User: The target is lipoprotein LpqH from an unclassified Mycobacterium.

Target sequence: MKSTTTSTDASATHSDSLTLAGTAFPLHDVQCRDMGGAVIVTAKTQSGEGVTVDAAGGKLETLDFSAGGIAYFWEPTSTGGAPPPTLTRDGDNYTVTGKIKQLHDYTKLSDFTFRATCPR

Starting nanobody, numbered sequentially like the target: QVQLQESGGGLVQAGGSLRLSCAASERLSSLYAMGWFRQGPGKEREFAAAIRLRGGRTYYADSVKGRFTISRDNDKNTVYLQMNSLKPDDTAVYYCAAHSGRHNFLLDQDDPDLYWGQGTQVTVSS

Computed backbone of the complex, before any changes:
């Protein structure tokens, strides 16, 4: 069966993506590691820009990414006035959604959705 | 290019302490993370401790939690590993690592944005 109905580059076989302010960035090279009880999820955009998610005990601890040449950052003490992003996990599937500020301009918030599946 | 210089290794009796230092050739604020890996005799290199330089969050392998503390001195561009209550199993070459990019976070040993020091020997006698 062919998927012919989506307007995004994501297909049923590729769920790893970052959507930022309405723009989708497919992700590749997803890696997940336990670093002393923190699960660190990393991935890359097509241009090689990076995404890092730090989740400890099922709780989002930090979120870092660059996309489209702009860097973004979140942690509980550096929010830009946005509510905390929502982390959802289903087995190896991680979804983080919310608003995130630019690293160098905390007044600029963008909507984002991060999805990645940790490889076995 | 980031260059890393370790120091502070040596011989110590079990129960003793050592502090390792890793001086970076760049300001720590230009790096994403630094950490320590170790390779014991006949073993693969393994993670010991790391610090995310933005925000200062620290990470420890289960085998060293409560005994080792990673810290930094931004003015000296240096990261430290305070190792207390040392055991013979802590005997290893300790390698400093630094990651300059926002991806990987010290996970991919082949990442071109991941830099390594030469290593410093720690030997813990019983």
């Amino acid at each position: 069966m062919k998927s012919t109905t989506t307007s995004t580059d994501a297909s049923a076989t590729h769920s790893d993506s970052l959507t930022l302010a309405g723009t989708a960035f497919p992700l590749h090279d997803v890696q997940c590691r336990d670093m002393g009880g923190a699960v660190i999820v990393t991935a890359k955009t097509q241009s090689g820009e990076g995404v890092t998610v730090d989740a400890a005990g099922g709780k989002l601890e930090t979120l870092d990414f660059s996309a489209g040449g702009i860097a973004y950052f979140w942690e509980p003490t550096s929010t830009g006035g946005a509510p905390p992003p929502t982390l959802t996990r289903d087995g190896d599937n991680y979804t983080v959604t919310g608003k995130i500020k630019q690293l160098h301009d905390y007044t600029k918030l963008s909507d984002f959705t991060f999805r990645a599946t940790c490889p076995r | 290019q980031v260059q890393l210089q370790e120091s502070g290794g040596g011989l110590v009796q079990a129960g003793g302490s050592l502090r390792l230092s890793c001086a970076a050739s760049e300001r720590l604020s230009s790096l994403y993370a630094m950490g320590w890996f170790r390779q014991g005799p006949g073993k693969e290199r393994e993670f010991a401790a790391a610090i995310r330089l933005r925000g200062g969050r620290t990470y420890y392998a289960d085998s060293v939690k409560g005994r080792f503390t990673i810290s930094r001195d931004n003015d000296k561009n240096t990261v430290y590993l305070q190792m207390n209550s040392l055991k013979p199993d802590d005997t290893a070459v300790y390698y400093c690592a630094a990651h300059s990019g926002r991806h990987n976070f010290l996970l991919d040993q082949d990442d071109p944005d991941l830099y390594w020091g030469q290593g410093t020997q720690v030997t813990v006698s019983s």

Model: All structures and binding effects here are computed, not measured.

User: I'm planning to introduce p.Phe105Tyr in the binder. What happens to binding?

Model: Predicted binding decreases. Phe105, in CDR3, rests on target Met35 and Ile40. Tyrosine keeps Ile40, reaches target Thr52 and hydrogen-bonds to target Thr62, but leaves Met35. The new polar bond apparently does not repay the lost nonpolar packing.

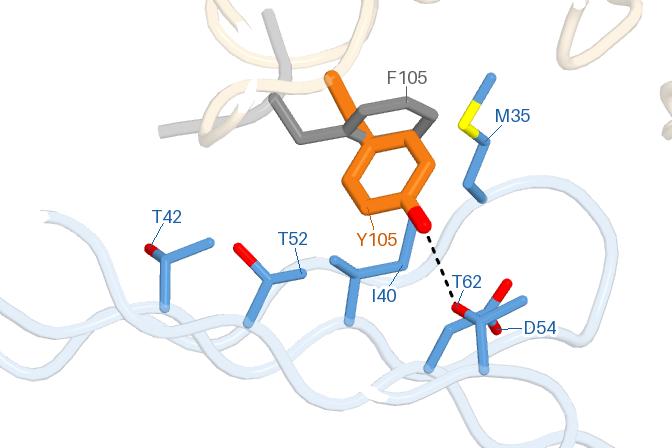
Binder p.Phe105Tyr near target Met35, Ile40 and Thr62, with the old side chain gray, the new one orange and target residues blue. These views use one predicted model apiece and draw its polar contacts as dashes; the text counts only contacts that most of the models share.

User: Describe how the p.His99Thr variant binds compared with the running best.

Model: It is predicted to bind more tightly, and becomes the running best. Neither residue at this CDR3 position steadily touches the target, so the effect is probably indirect. Binder Arg54 gains a salt bridge with target Asp64, and the backbone of binder His103 gains a hydrogen bond to target Thr42.

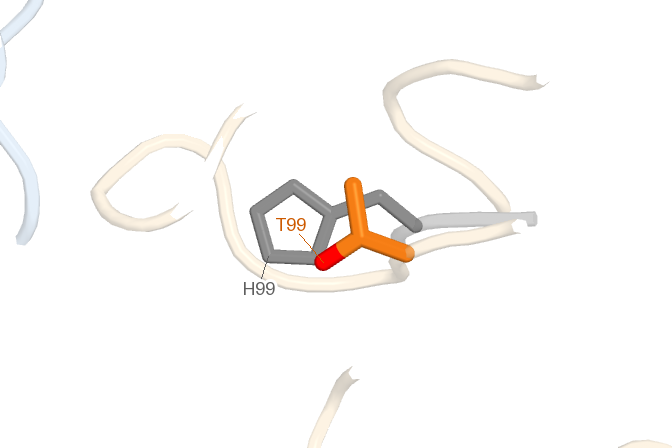
Binder p.His99Thr, with no target residue close enough to draw.

User: I'm tempted to drop the combination of p.Tyr32Leu, p.Arg57Asn and p.Tyr59His. Would I miss a better binder?

Model: No, predicted binding declines sharply. In the running best, binder Tyr32 in CDR1 hydrogen-bonds to target Asp64, while Arg57 and Tyr59 in CDR2 both engage target Asp54. The variant cannot be placed reliably on the target, and this result alone cannot apportion the blame.

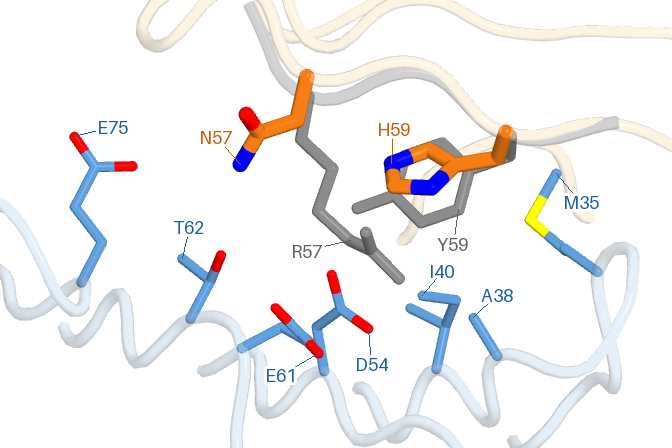
Binder p.Tyr59His and p.Arg57Asn, laid onto the earlier pose, near target Ile40, Asp54 and Glu61.

User: Predict the outcome of p.Arg57Asn alone on complex formation.

Model: Complex formation is predicted to be strongly disfavoured, again with no dependable binding position. Binder Arg57 forms a salt bridge with target Asp54 and lies against target Glu61. Short, neutral asparagine probably lacks the reach and charge for this acidic patch. This substitution could by itself account for the preceding result.

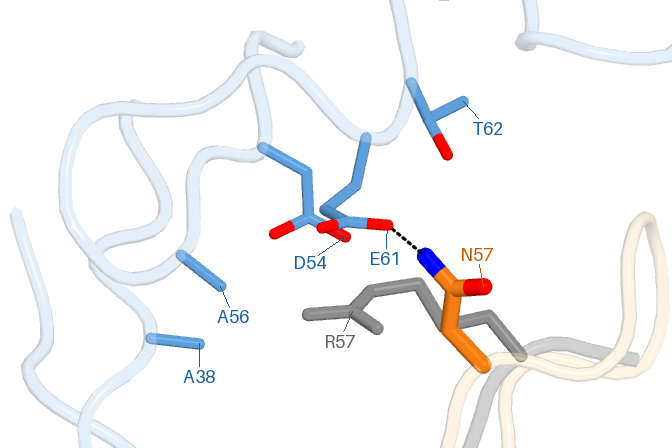
Binder p.Arg57Asn near target Asp54 and Glu61.

User: What's the effect of p.Leu106Ile on binding?

Model: Negative, strongly so in the prediction. Leu106 in CDR3 only grazes target Arg33, whereas isoleucine settles against target Met35 and Ile40. Meanwhile binder Arg52 loses its bonds to target Thr62 and Glu75. Branching close to the backbone may shift the loop and the binder's seating.

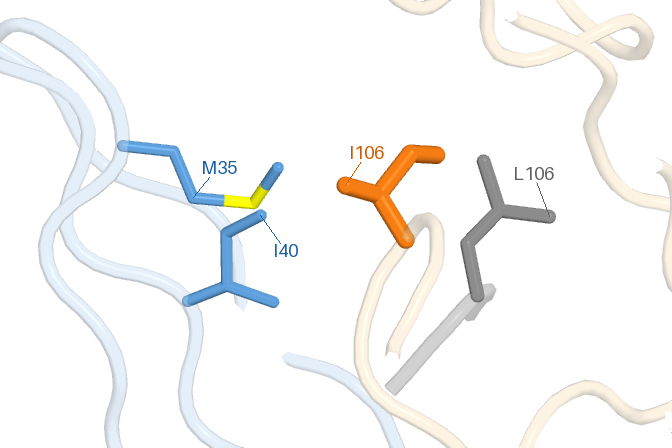
Binder p.Leu106Ile near target Met35 and Ile40, with the old binder laid onto the new pose.

User: Suppose I introduce p.Asn104Leu. What happens to binding?

Model: It is expected to decrease. Asn104 in CDR3 just brushes target Thr42. Leucine reaches target Ile40 and Thr52, but binder Phe105 loses Ile40 and binder His103 loses its backbone bond to Thr42. The added hydrophobic group seems to displace its neighbours.

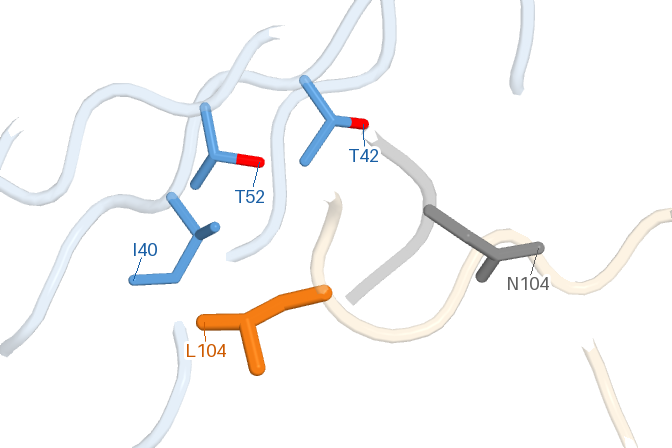
Binder p.Asn104Leu near target Ile40, Thr42 and Thr52, with the old binder laid onto the new pose.

User: How does the p.Phe105Val variant compare with the running best?

Model: It is modelled to bind more weakly. Binder Phe105 covers target Met35 and Ile40, while valine only skims Ile40 and target Thr52. Valine is nonpolar too, but probably too small to span this patch.

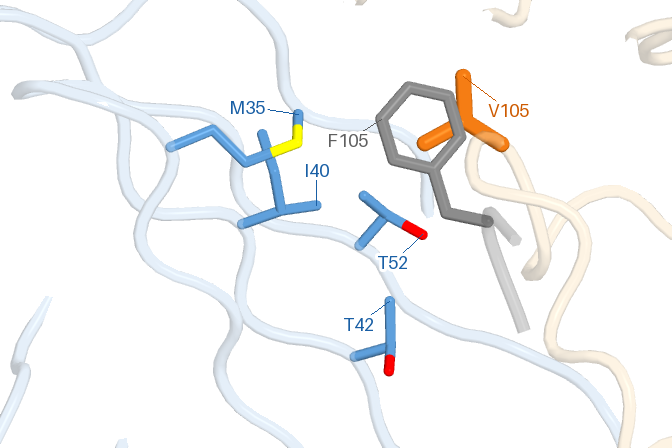
Binder p.Phe105Val near target Met35, Ile40 and Thr52.

User: Would dropping the variant with p.Asn104Ile, p.Leu107Thr and p.Asp111Asn mean missing a better binder?

Model: No, computed binding declines. In CDR3, Ile104 picks up target Ile40, and binder His103 again loses its backbone bond to target Thr42. Binder Leu107 lies against target Arg33 and bonds to it through the backbone, whereas threonine hardly reaches it. Binder position 111 makes no steady contact either way. The individual effects cannot be separated.

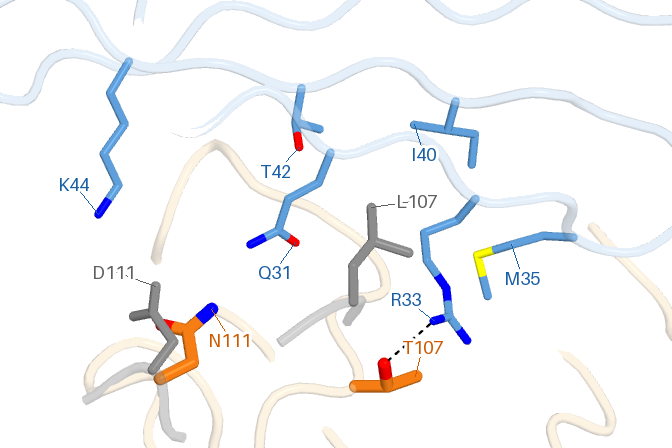
Binder p.Leu107Thr and p.Asp111Asn near target Arg33, Ile40 and Lys44.

User: What do you predict for complex formation with p.Tyr32Lys?

Model: It is predicted to be disfavoured. Binder Tyr32 both leans on and hydrogen-bonds to target Asp64. Lysine makes a salt bridge instead, and binder Arg52 turns from target Glu75 to Asp64, while binder Arg54 loses its bridge there. The extra positive charge may simply compete for one carboxylate.

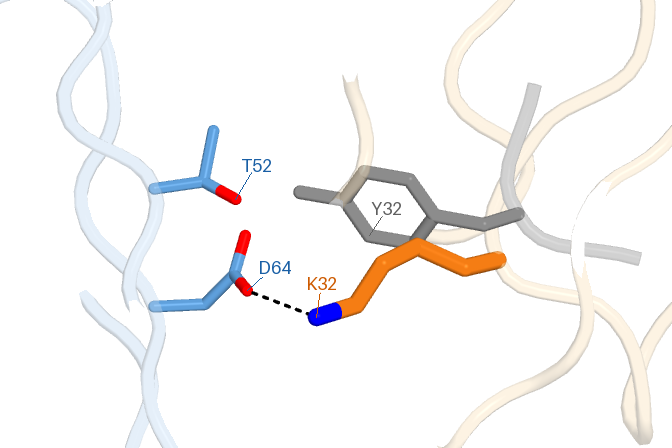
Binder p.Tyr32Lys near target Thr52 and Asp64.

User: What's the effect of p.Tyr32Leu, p.Arg57Thr and p.Phe105Leu together?

Model: Negative, with a large predicted loss and no credible placement on the target. The binder gives up the groups that hydrogen-bond to target Asp64, pair with target Asp54 and cover target Met35 and Ile40. Losing Arg57 is a plausible cause, but is not isolated here.

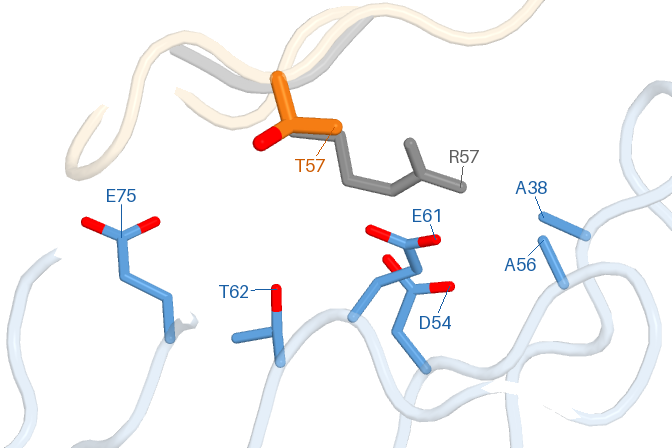
Binder p.Arg57Thr, laid onto the earlier pose, near target Asp54 and Glu61.

User: I'm planning on p.Tyr32Asn. What happens to binding?

Model: Predicted binding decreases. Tyrosine's contacts with target Asp64 disappear, and asparagine makes no lasting ones. Binder Arg52 also loses its bonds to target Thr62 and Glu75. Together with the lysine result, this suggests that tyrosine's reach and ring matter beyond polarity alone.

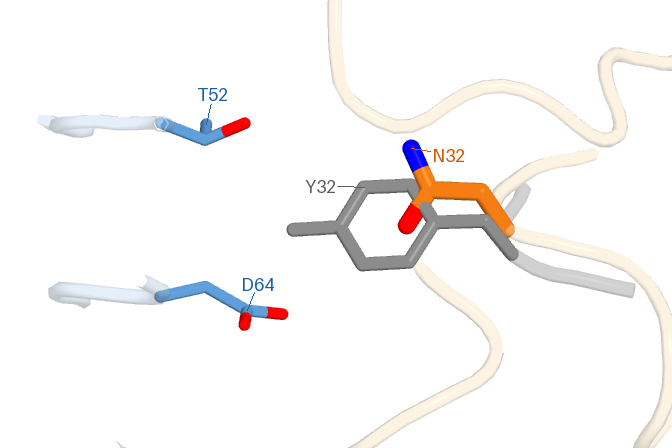
Binder p.Tyr32Asn near target Thr52 and Asp64.

User: Describe how the p.Phe105Lys variant binds relative to the running best.

Model: It is predicted to bind far more weakly, and no trustworthy complex emerges. Lysine replaces the ring covering target Met35 and Ile40 with a charged chain, which is probably costly to bury against nonpolar residues.

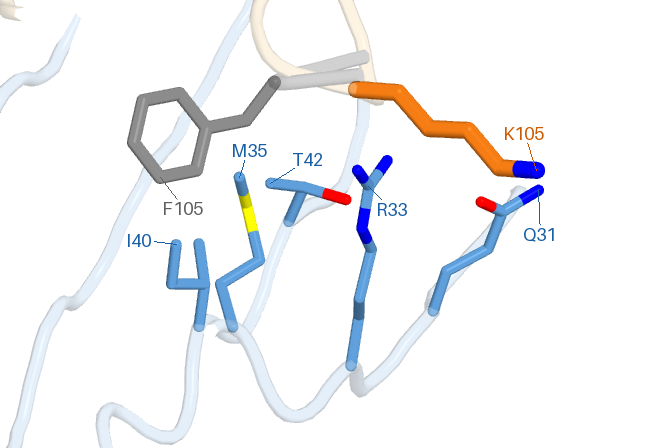
Binder p.Phe105Lys near target Arg33, Met35 and Ile40.

User: If I drop p.Arg52Leu from the panel, do I miss a better binder?

Model: No, binding is expected to decline. Arg52 in CDR2 hydrogen-bonds to target Thr62, lies against target Phe73 and pairs with target Glu75. Leucine keeps none of these, and binder Arg102 loses its backbone bond to target Thr52. The site appears to need arginine's length and charge.

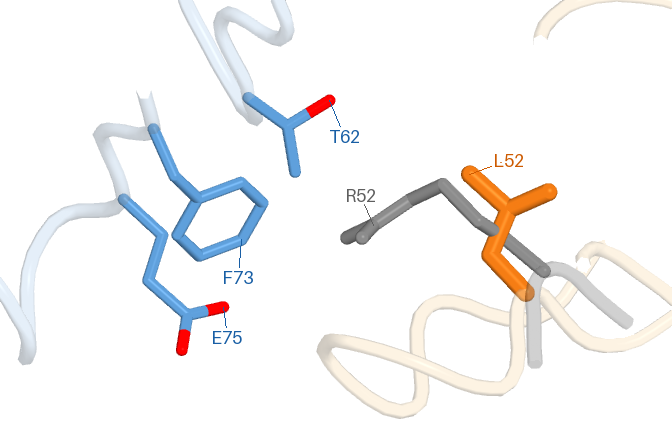
Binder p.Arg52Leu near target Thr62, Phe73 and Glu75.

User: Predict the outcome of combining p.Arg102Val, p.His103Tyr and p.Leu106Phe.

Model: Complex formation is predicted to be favoured, making this the running best. In CDR3, Val102 gives up arginine's salt bridge with target Asp64 and hydrogen bond to target Ser66. It keeps the backbone bond to target Thr52 and nestles against Asp64 and target Phe65, while binder Arg52 gains a bridge to Asp64.

Binder Tyr103 lacks histidine's backbone bond to target Thr42, but extends its packing from target Lys44 to Glu49 and Gly50. Binder Phe106, like leucine, only grazes target Arg33. Broader packing and less crowded charge may help, though no single substitution can be credited.

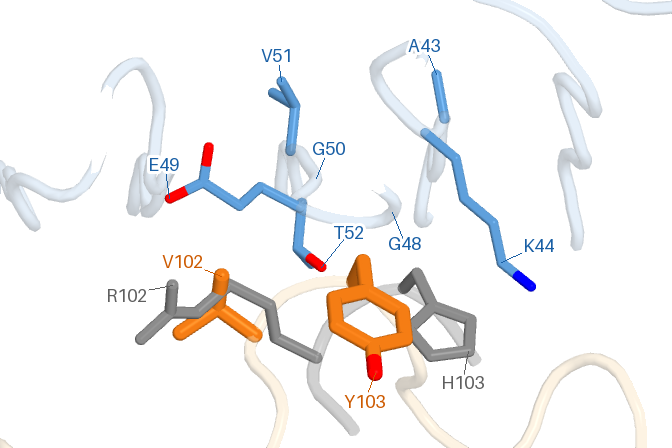
Binder p.Arg102Val and p.His103Tyr near target Lys44, Glu49, Gly50 and Thr52.

User: And the effect of p.Tyr59His?

Model: Positive in the prediction, so it is carried forward. Binder Tyr59 touches target Ala38 and Ile40 and hydrogen-bonds to target Asp54. Histidine keeps that bond and Ile40, trading Ala38 for target Met35. The smaller ring may fit better, though the contacts do not settle why. Its earlier poor showing came alongside p.Arg57Asn, which is damaging alone.

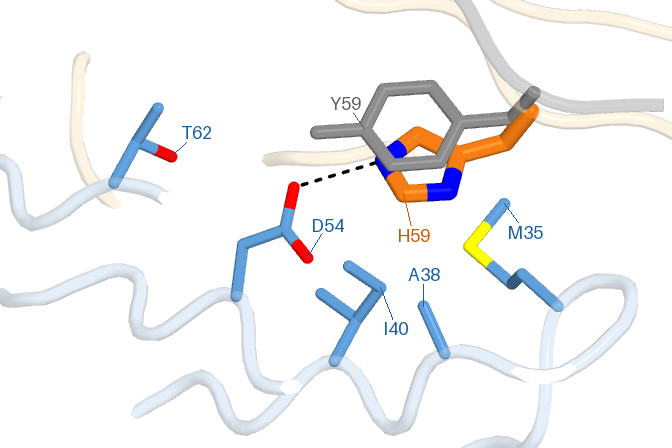
Binder p.Tyr59His near target Met35, Ala38, Ile40 and Asp54.

User: Which design is best overall, and what does this target want?

Model: The best carries p.Tyr59His, p.His99Thr, p.Arg102Val, p.His103Tyr and p.Leu106Phe. It is predicted to bind far better than the start, with a confidently modelled interface.

Final sequence: QVQLQESGGGLVQAGGSLRLSCAASERLSSLYAMGWFRQGPGKEREFAAAIRLRGGRTHYADSVKGRFTISRDNDKNTVYLQMNSLKPDDTAVYYCAATSGVYNFFLDQDDPDLYWGQGTQVTVSS

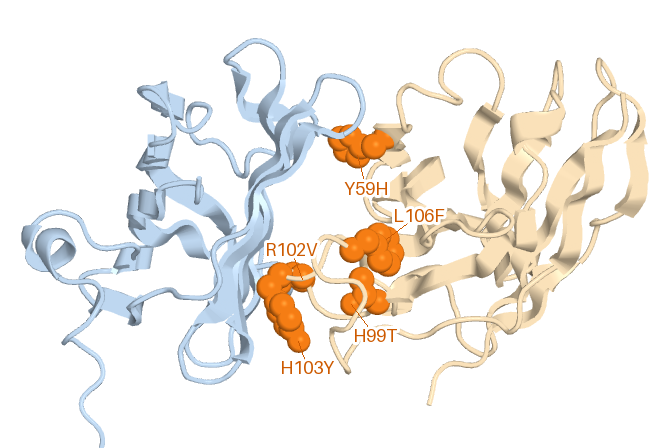
The final complex, with the target pale blue, the binder pale orange and side chains that differ from the start as orange spheres.

The predictions favour a binder that covers a nonpolar patch on the target's strands and pairs with nearby acids. Target Met35 and Ile40 suit binder Phe105, supported by His59, Leu107 and framework Phe47. Target Asp54 suits the long, positive binder Arg57 and a hydrogen bond from His59. Target Asp64 takes binder Tyr32, Arg52 and Arg54, with Arg52 also reaching target Glu75. In CDR3, threonine is favoured at 99, and Val102, Tyr103 and Phe106 are favoured as a set.

The predictions argue against removing binder Arg57 or Arg52, replacing Tyr32 with lysine or asparagine, or making position 105 smaller, more polar or charged. They also disfavour leucine at binder position 104 and isoleucine at 106, where new hydrophobic contacts come at the expense of established ones.